# Design review: a minibinder against an Acidobacteriota DUF547 domain-containing protein

Target sequence: MFHRVFRPAALVLAGGILLWPHAEELSAQQSATPTDVGMHAALDLVLDTYVREGLVYYRALRSERGRLDAYASNLDVPAASFERWSKPEQAAFWLNAYNAIVLRTVINAYPIKGTSSQYPSNSIQHVAGAFTRTHRIGGRLISLEAIEKQVLPTFDDPRMYFALGRGSLGGGRLRSEAFTAGRLEQQLSVVAAECVQRNECFRYDPDADRIEISPVFGWREAEFTRVWKGDPDTFAKRSPIELAVLQMVLPHVLPSEGRGLRRNTFAVSYSSYDWRLNDLTDGGPR

Starting binder sequence: MSPVEKLKAMLKQLQNLLKKIMEIMRKEDPEFKEYVEEFQFLNNRVQEQYIHIIRNYPGKRKEASEIYDKSKRKLLDLVEELLDELD

Structure prediction before any mutation:
Amino acid sequence: MFHRVFRPAALVLAGGILLWPHAEELSAQQSATPTDVGMHAALDLVLDTYVREGLVYYRALRSERGRLDAYASNLDVPAASFERWSKPEQAAFWLNAYNAIVLRTVINAYPIKGTSSQYPSNSIQHVAGAFTRTHRIGGRLISLEAIEKQVLPTFDDPRMYFALGRGSLGGGRLRSEAFTAGRLEQQLSVVAAECVQRNECFRYDPDADRIEISPVFGWREAEFTRVWKGDPDTFAKRSPIELAVLQMVLPHVLPSEGRGLRRNTFAVSYSSYDWRLNDLTDGGPR
Amino acid sequence: MSPVEKLKAMLKQLQNLLKKIMEIMRKEDPEFKEYVEEFQFLNNRVQEQYIHIIRNYPGKRKEASEIYDKSKRKLLDLVEELLDELD
């Protein structure tokens, strides 16, 4: 009896470990990886070169900004062409456009040294019009704020709000790669997983029986709750936003954490948003 | 925590979890399935962290691969020991 149950489980463990990749295999795969980045190739290279764990070598990027600027100059795709793109192509485009414009906004003002005590001195919030200034994108004039509030909701995927590198530490991490239509689902799954596992959007303290969630959930509450209804049978008496948060986070926590959350006894609070610039000035590789 | 320090911590957690699974199986405790699931989850996260380091931190590749490969051998030795005991 016991060998019939334990031996298959032990073989599963062995198989999982045997699949561990080697460094040489990963390096070869990285250099030979087919890229479906299309028009986003320049941004993909910029992100790969200058972004590490969501932090950006802004000083270096400012000194070598030509590739980023060339990418941005191509964002004014004719509207008739853009309208025929698939939903994943459009979604990837808007995420990449947003992130590229944020990078340009920061390097245009770098180093940022604001004097208001409302935000950290290096914060993008000190750049006048950072999120409200319009840009020519996809045949129209549109701001970063309008992309987030008017365009992204049309894709019915609230993970996208954590894919925006708002020039700060407080959200999801800016990726070291451009979004692409072919990989969008996988990329957004990684965005959600990293946000949960790195405590940027969600933090669970089982000893305190408490979760802390990102203010982004509050800022975009209507969008999260419209799309994600959660599991109100398991999580009785929870608000719509709490149910939506749980739907996002449960796939990305440890199974033991999921069991803890399913006891449905935790308190919920919002963390404060960290507006410090996501600047990488020292100690990085390279 | 540095990316390599994070990898080291995750590898330690994974090894400890495997030792816990082995202890539970030796005691014939039926709850081992839940710990096997936790091992699979953490095993995947270890690989993702390693891939992240190899792709994004070229100056850390040698250090990361040394600890990763050493841990792989140690984990495989432990599972082989478990398989022999179940034989």

Every structure and every effect on binding described here is computed rather than measured.

## 1. Q47T, P58Q and L75V

With Q47T in helix 2 and P58Q and L75V in helix 3, the binder is expected to bind less tightly than the starting design. Neither sequence can be placed reliably on the target, so contacts cannot explain the difference. The starting design remains the reference, the best design so far and the parent of the next mutant.

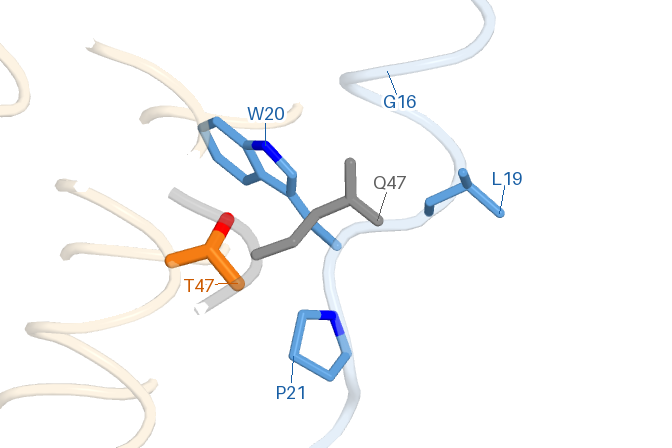
Q47T, with the old side chain in gray, the new one in orange, and target Gly16, Leu19, Trp20 and Pro21 in blue. The close-ups each come from a single predicted structure, whose polar contacts are dashed; the text follows the consensus of the predictions, so the two can differ.

## 2. E38D

All told, the E38D mutant is predicted to bind the target more strongly. The binder now takes a well-defined position, in which Asp38 on helix 2 rests against target Leu254 and hydrogen bonds to the backbone and side chain of target Ser256. Aspartate keeps glutamate's charge but is one methylene shorter, which probably puts its carboxylate at a better distance from the serine. This mutant becomes the reference.

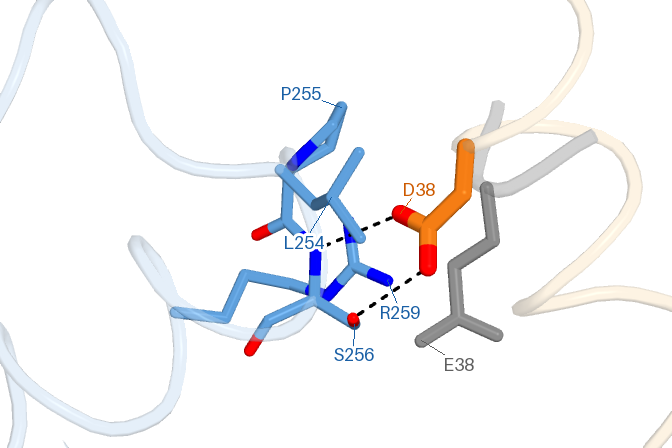
E38D beside target Leu254, Pro255, Ser256 and Arg259.

## 3. R61V and L76I

There is reason to expect that R61V and L76I, both in helix 3, together make binding neither stronger nor weaker. Val61 gives up the hydrogen bond from Arg61 to target Gln30, while Ile76 lies against target Ile17 and Leu18 as leucine does. New contacts elsewhere, including binder Leu42 against target Leu254, may offset the loss. Neither substitution is kept.

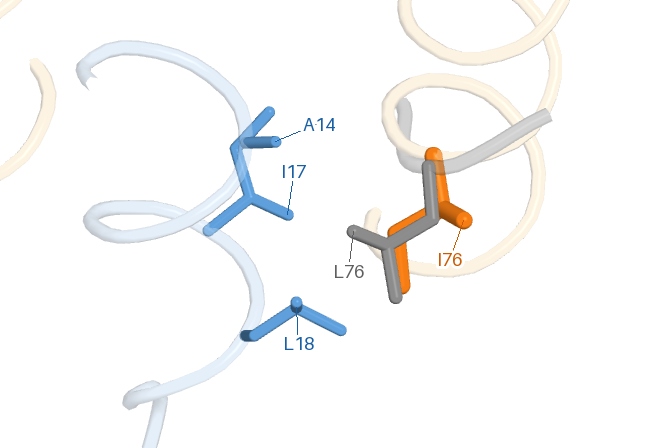
L76I beside target Ala14, Ile17 and Leu18.

## 4. E28N and F41Y

Next to the reference, the mutant with E28N and F41Y is predicted to bind worse. In a binder loop, Glu28 touches target Phe2 and Phe6, whereas the shorter Asn28 reaches only Phe2. On helix 2, Tyr41 retains phenylalanine's contact with target Pro255 and adds a hydrogen bond to the backbone of target Pro251. Either the reduced loop contact or the cost of stripping water from the hydroxyl could be responsible. Both substitutions are dropped.

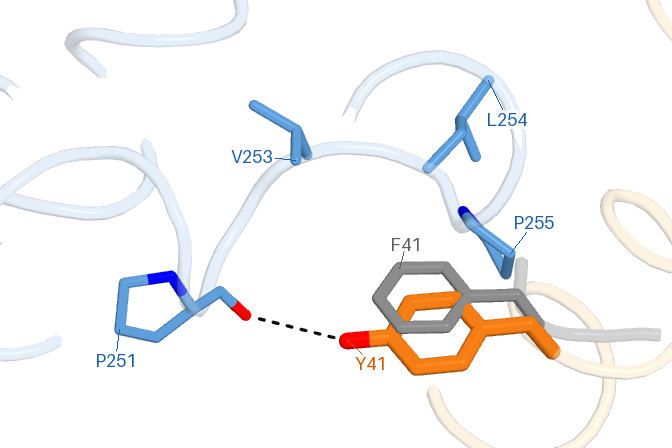
F41Y beside target Pro251, Val253, Leu254 and Pro255.

## 5. F32Y

With F32Y, the binder is expected to bind about as tightly as before. Phe32 on helix 2 lies against target Val5, Phe6 and Ala9, and tyrosine keeps Phe6 and Ala9. The shared aromatic ring seems to supply what this nonpolar patch needs. The reference is unchanged.

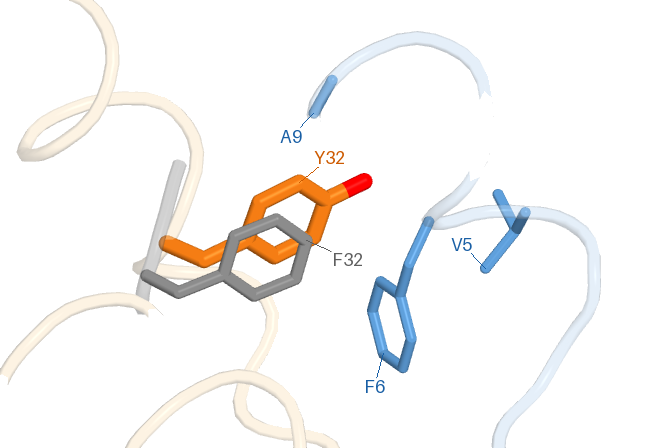
F32Y beside target Val5, Phe6 and Ala9.

## 6. I21T, F41W and D84K

Taken together, I21T, F41W and D84K give stronger predicted binding. Where Phe41 meets only target Pro255, the larger Trp41 spreads across His252, Val253, Leu254 and Pro255. Thr21 on helix 1 loses most of isoleucine's contact with target Leu13, and position 84 on helix 3 has no lasting contact before or after. Binder Ser71 also comes to rest against target Trp20. The broad indole is a plausible source of the gain, though it is not tested alone. All three substitutions enter the reference.

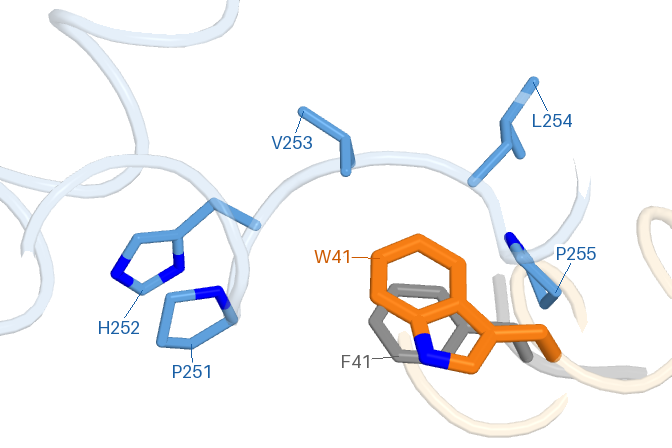
F41W beside the target stretch from Pro251 to Pro255.

## 7. T21I, D38E and W41F

There is reason to expect that the reversions T21I, D38E and W41F make binding far weaker. The binder no longer has a dependable position, so nothing can be said about what replaces the contacts of Asp38 and Trp41 along target His252 to Ser256. Since mutant 2 is well placed with Ile21 and Phe41, the longer Glu38 is the likeliest cause of that uncertainty. The reference stands.

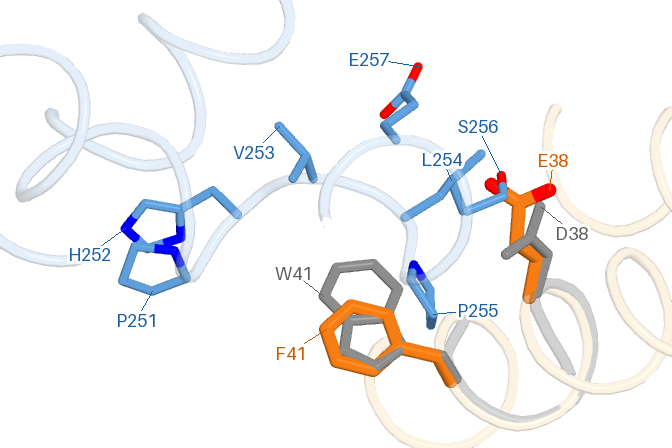
W41F and D38E, overlaid on the reference's pose, beside target Pro251 to Glu257.

## 8. E28G

Compared with the reference, the E28G mutant is modelled as binding worse. Without a side chain, this loop position leaves target Phe2 and only grazes target Phe6, and binder Ser71 also loses its contact with target Trp20. Glutamate's methylene groups may usefully cover the phenylalanine rings, and glycine may loosen the loop. The reference keeps Glu28.

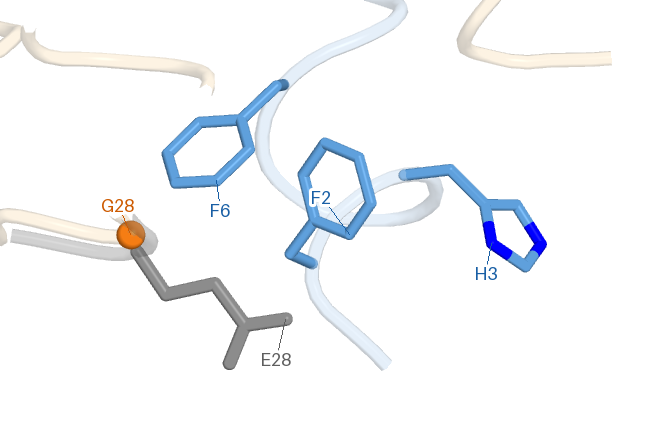
E28G beside target Phe2, His3 and Phe6.

## 9. E28I and Y68L

With E28I and Y68L, the binder is expected to bind far less tightly. In the reference, Glu28 touches target Phe2 and Phe6, and Tyr68 on helix 3 lies against target Trp20 and Pro21. The mutant's placement is too uncertain to read new contacts. Leucine may be a poor substitute for a flat ring beside tryptophan and proline, or branched isoleucine may strain the loop, but the effects cannot be separated. Neither is carried forward.

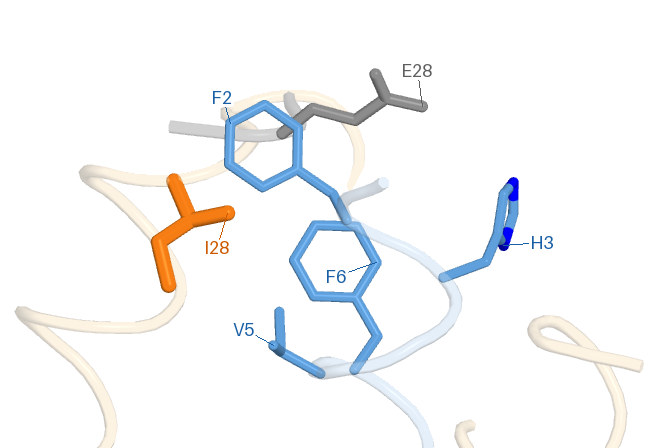
E28I, overlaid on the reference's pose, beside target Phe2, His3, Val5 and Phe6.

## 10. D38N

Overall, the D38N mutant is predicted to bind the target more weakly. Asn38 preserves aspartate's contact with target Leu254 and its hydrogen bonds to Ser256, and binder Glu34 now touches that serine too, so the contacts do not explain the decline. A charged carboxylate may accept those hydrogen bonds better than a neutral amide of similar size. Asp38 stays.

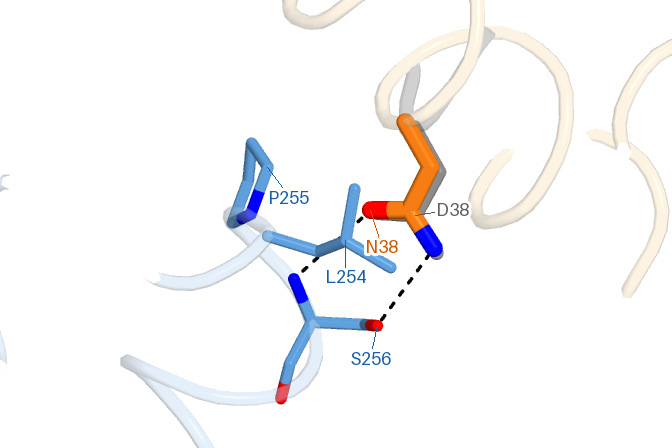
D38N beside target Leu254, Pro255 and Ser256.

## 11. S2M, W41F and Y57K

There is reason to expect that S2M, W41F and Y57K together weaken binding. Near the binder's N-terminus, Met2 lies against target Glu53 and Ser176, where serine only brushes Ser176. Phe41 reaches the same target residues as tryptophan, with a smaller ring. In a binder loop, Lys57 trades tyrosine's hydrogen bonds to target Glu177 and Arg183 for a salt bridge to Glu177.

Elsewhere, binder Lys6 gains a salt bridge to target Glu194, while binder Glu37, His52 and Ser71 lose contact with target Pro255, Gln186 and Trp20, respectively. The lost aromatic surface and packing may outweigh the new charge pairs, although no single substitution can be blamed. None is kept.

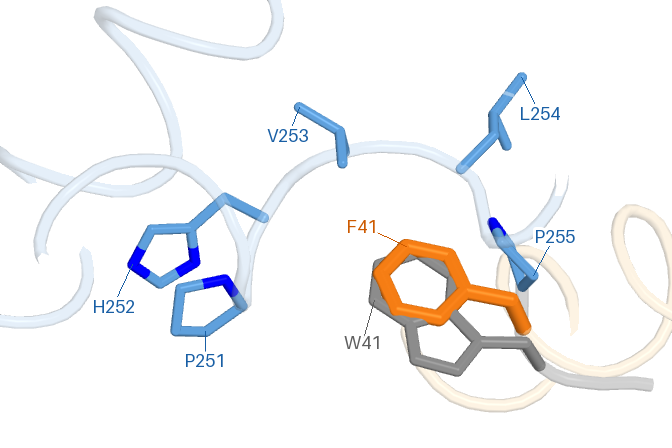
W41F beside the target stretch from Pro251 to Pro255.

## 12. K6F

Next to the reference, the K6F mutant is predicted to bind far better. Lys6 on helix 1 only skims target Val190, Ala193 and Glu194, whereas phenylalanine settles against them and reaches Gln197. A nonpolar ring probably suits the valine and alanine of this target helix better than a flexible, charged side chain. Binder Met1 also gains contacts with target Arg173, Arg175 and Glu194, while binder Tyr57 loses its hydrogen bond to target Arg183. This mutant becomes the reference.

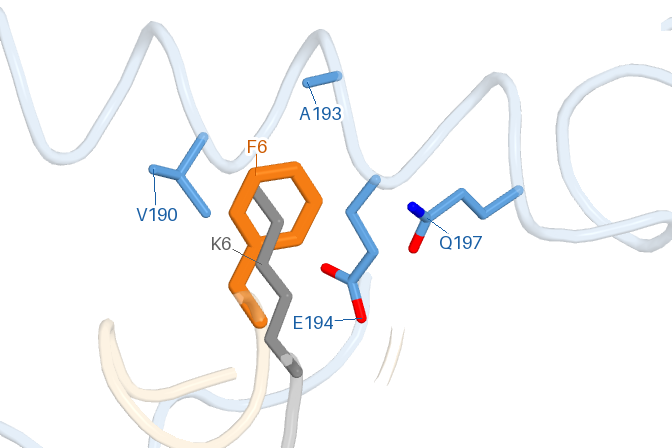
K6F beside target Val190, Ala193, Glu194 and Gln197.

## 13. F32Y

With F32Y made in the new reference, the binder is expected to bind about as tightly. Tyr32 retains phenylalanine's contacts with target Val5, Phe6 and Ala9, and the hydroxyl again appears to add little. Binder Ser2 and Leu86 lose their packing against target Ser176 and His3, respectively, at no evident cost. Phe32 stays.

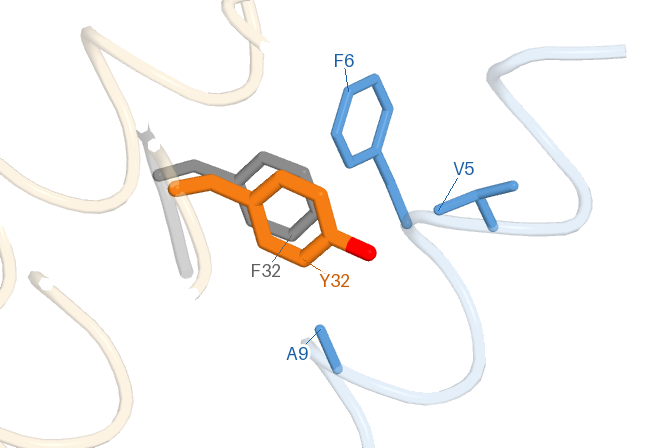
F32Y with target Val5, Phe6 and Ala9 alongside.

## 14. E28G and H52N

All told, the mutant with E28G and H52N is predicted to bind more strongly. Gly28 again gives up target Phe2 and most of the contact with target Phe6. On helix 2, His52 simply rests against target Gln186, whereas Asn52 hydrogen bonds to it. The binder's N-terminus also rearranges: Met1 touches target Glu53 and shifts its backbone hydrogen bonding from target Arg175 to Ser176, while Ser2 loses packing and Glu5 a hydrogen bond at that serine.

Because E28G alone is unfavorable in mutant 8, the pairing of amides at position 52 is the likelier benefit. However, H52N is never tested alone, and glycine could behave differently with K6F present. Both substitutions are kept.

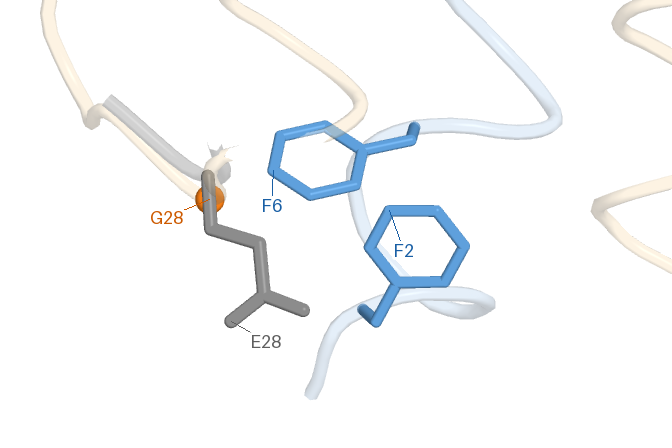
E28G beside target Phe2 and Phe6.

## The final design and what the target favors

Mutant 14 is the best design overall and is predicted to bind far better than the start, with a confidently modelled interface. It carries K6F, I21T, E28G, E38D, F41W, H52N and D84K.

Final binder sequence: MSPVEFLKAMLKQLQNLLKKTMEIMRKGDPEFKEYVEDFQWLNNRVQEQYINIIRNYPGKRKEASEIYDKSKRKLLDLVEELLKELD

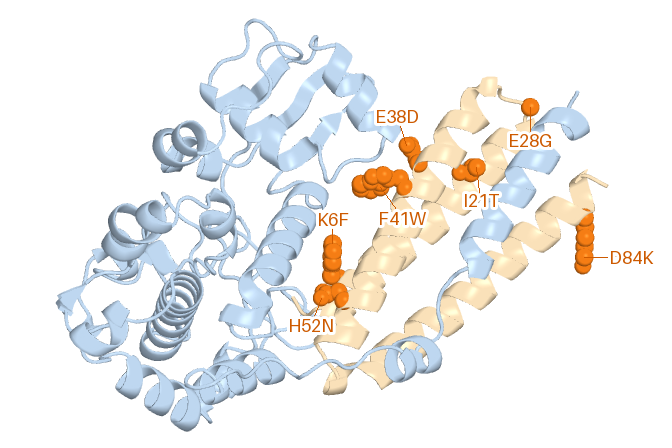
The final complex, with the target in pale blue, the binder in pale orange, and side chains that differ from the start as orange spheres.

The clearest preferences come from single substitutions. At binder position 38, the predictions favor a short, negatively charged hydrogen-bond acceptor facing target Ser256, with aspartate ahead of both glutamate and asparagine. At position 6, they strongly favor phenylalanine over lysine against target Val190 and Ala193. Combined substitutions give more tentative support to tryptophan at 41, across target His252 to Pro255, and asparagine at 52, beside target Gln186.

Much of the remaining modelled interface covers the target's hydrophobic N-terminal segment. Binder Leu11, Leu14, Val46, Tyr68 and Leu75 gather around target Trp20, binder Asn43 hydrogen bonds to it, and binder Phe39 and Leu76 lie against target Ile17. Most of these positions are never varied, but the structure suggests keeping their chemistry. Position 32 accepts either phenylalanine or tyrosine.

The predictions argue against lengthening or neutralizing Asp38 and against returning lysine to position 6. They also suggest caution in replacing Trp41, Tyr57 or Tyr68, whose removal occurs only in unfavorable combinations, and in treating Gly28 as a benefit in itself. Overall, they favor broad aromatic and aliphatic contact with the target's nonpolar patches, together with short polar side chains placed to meet target Ser256 and Gln186.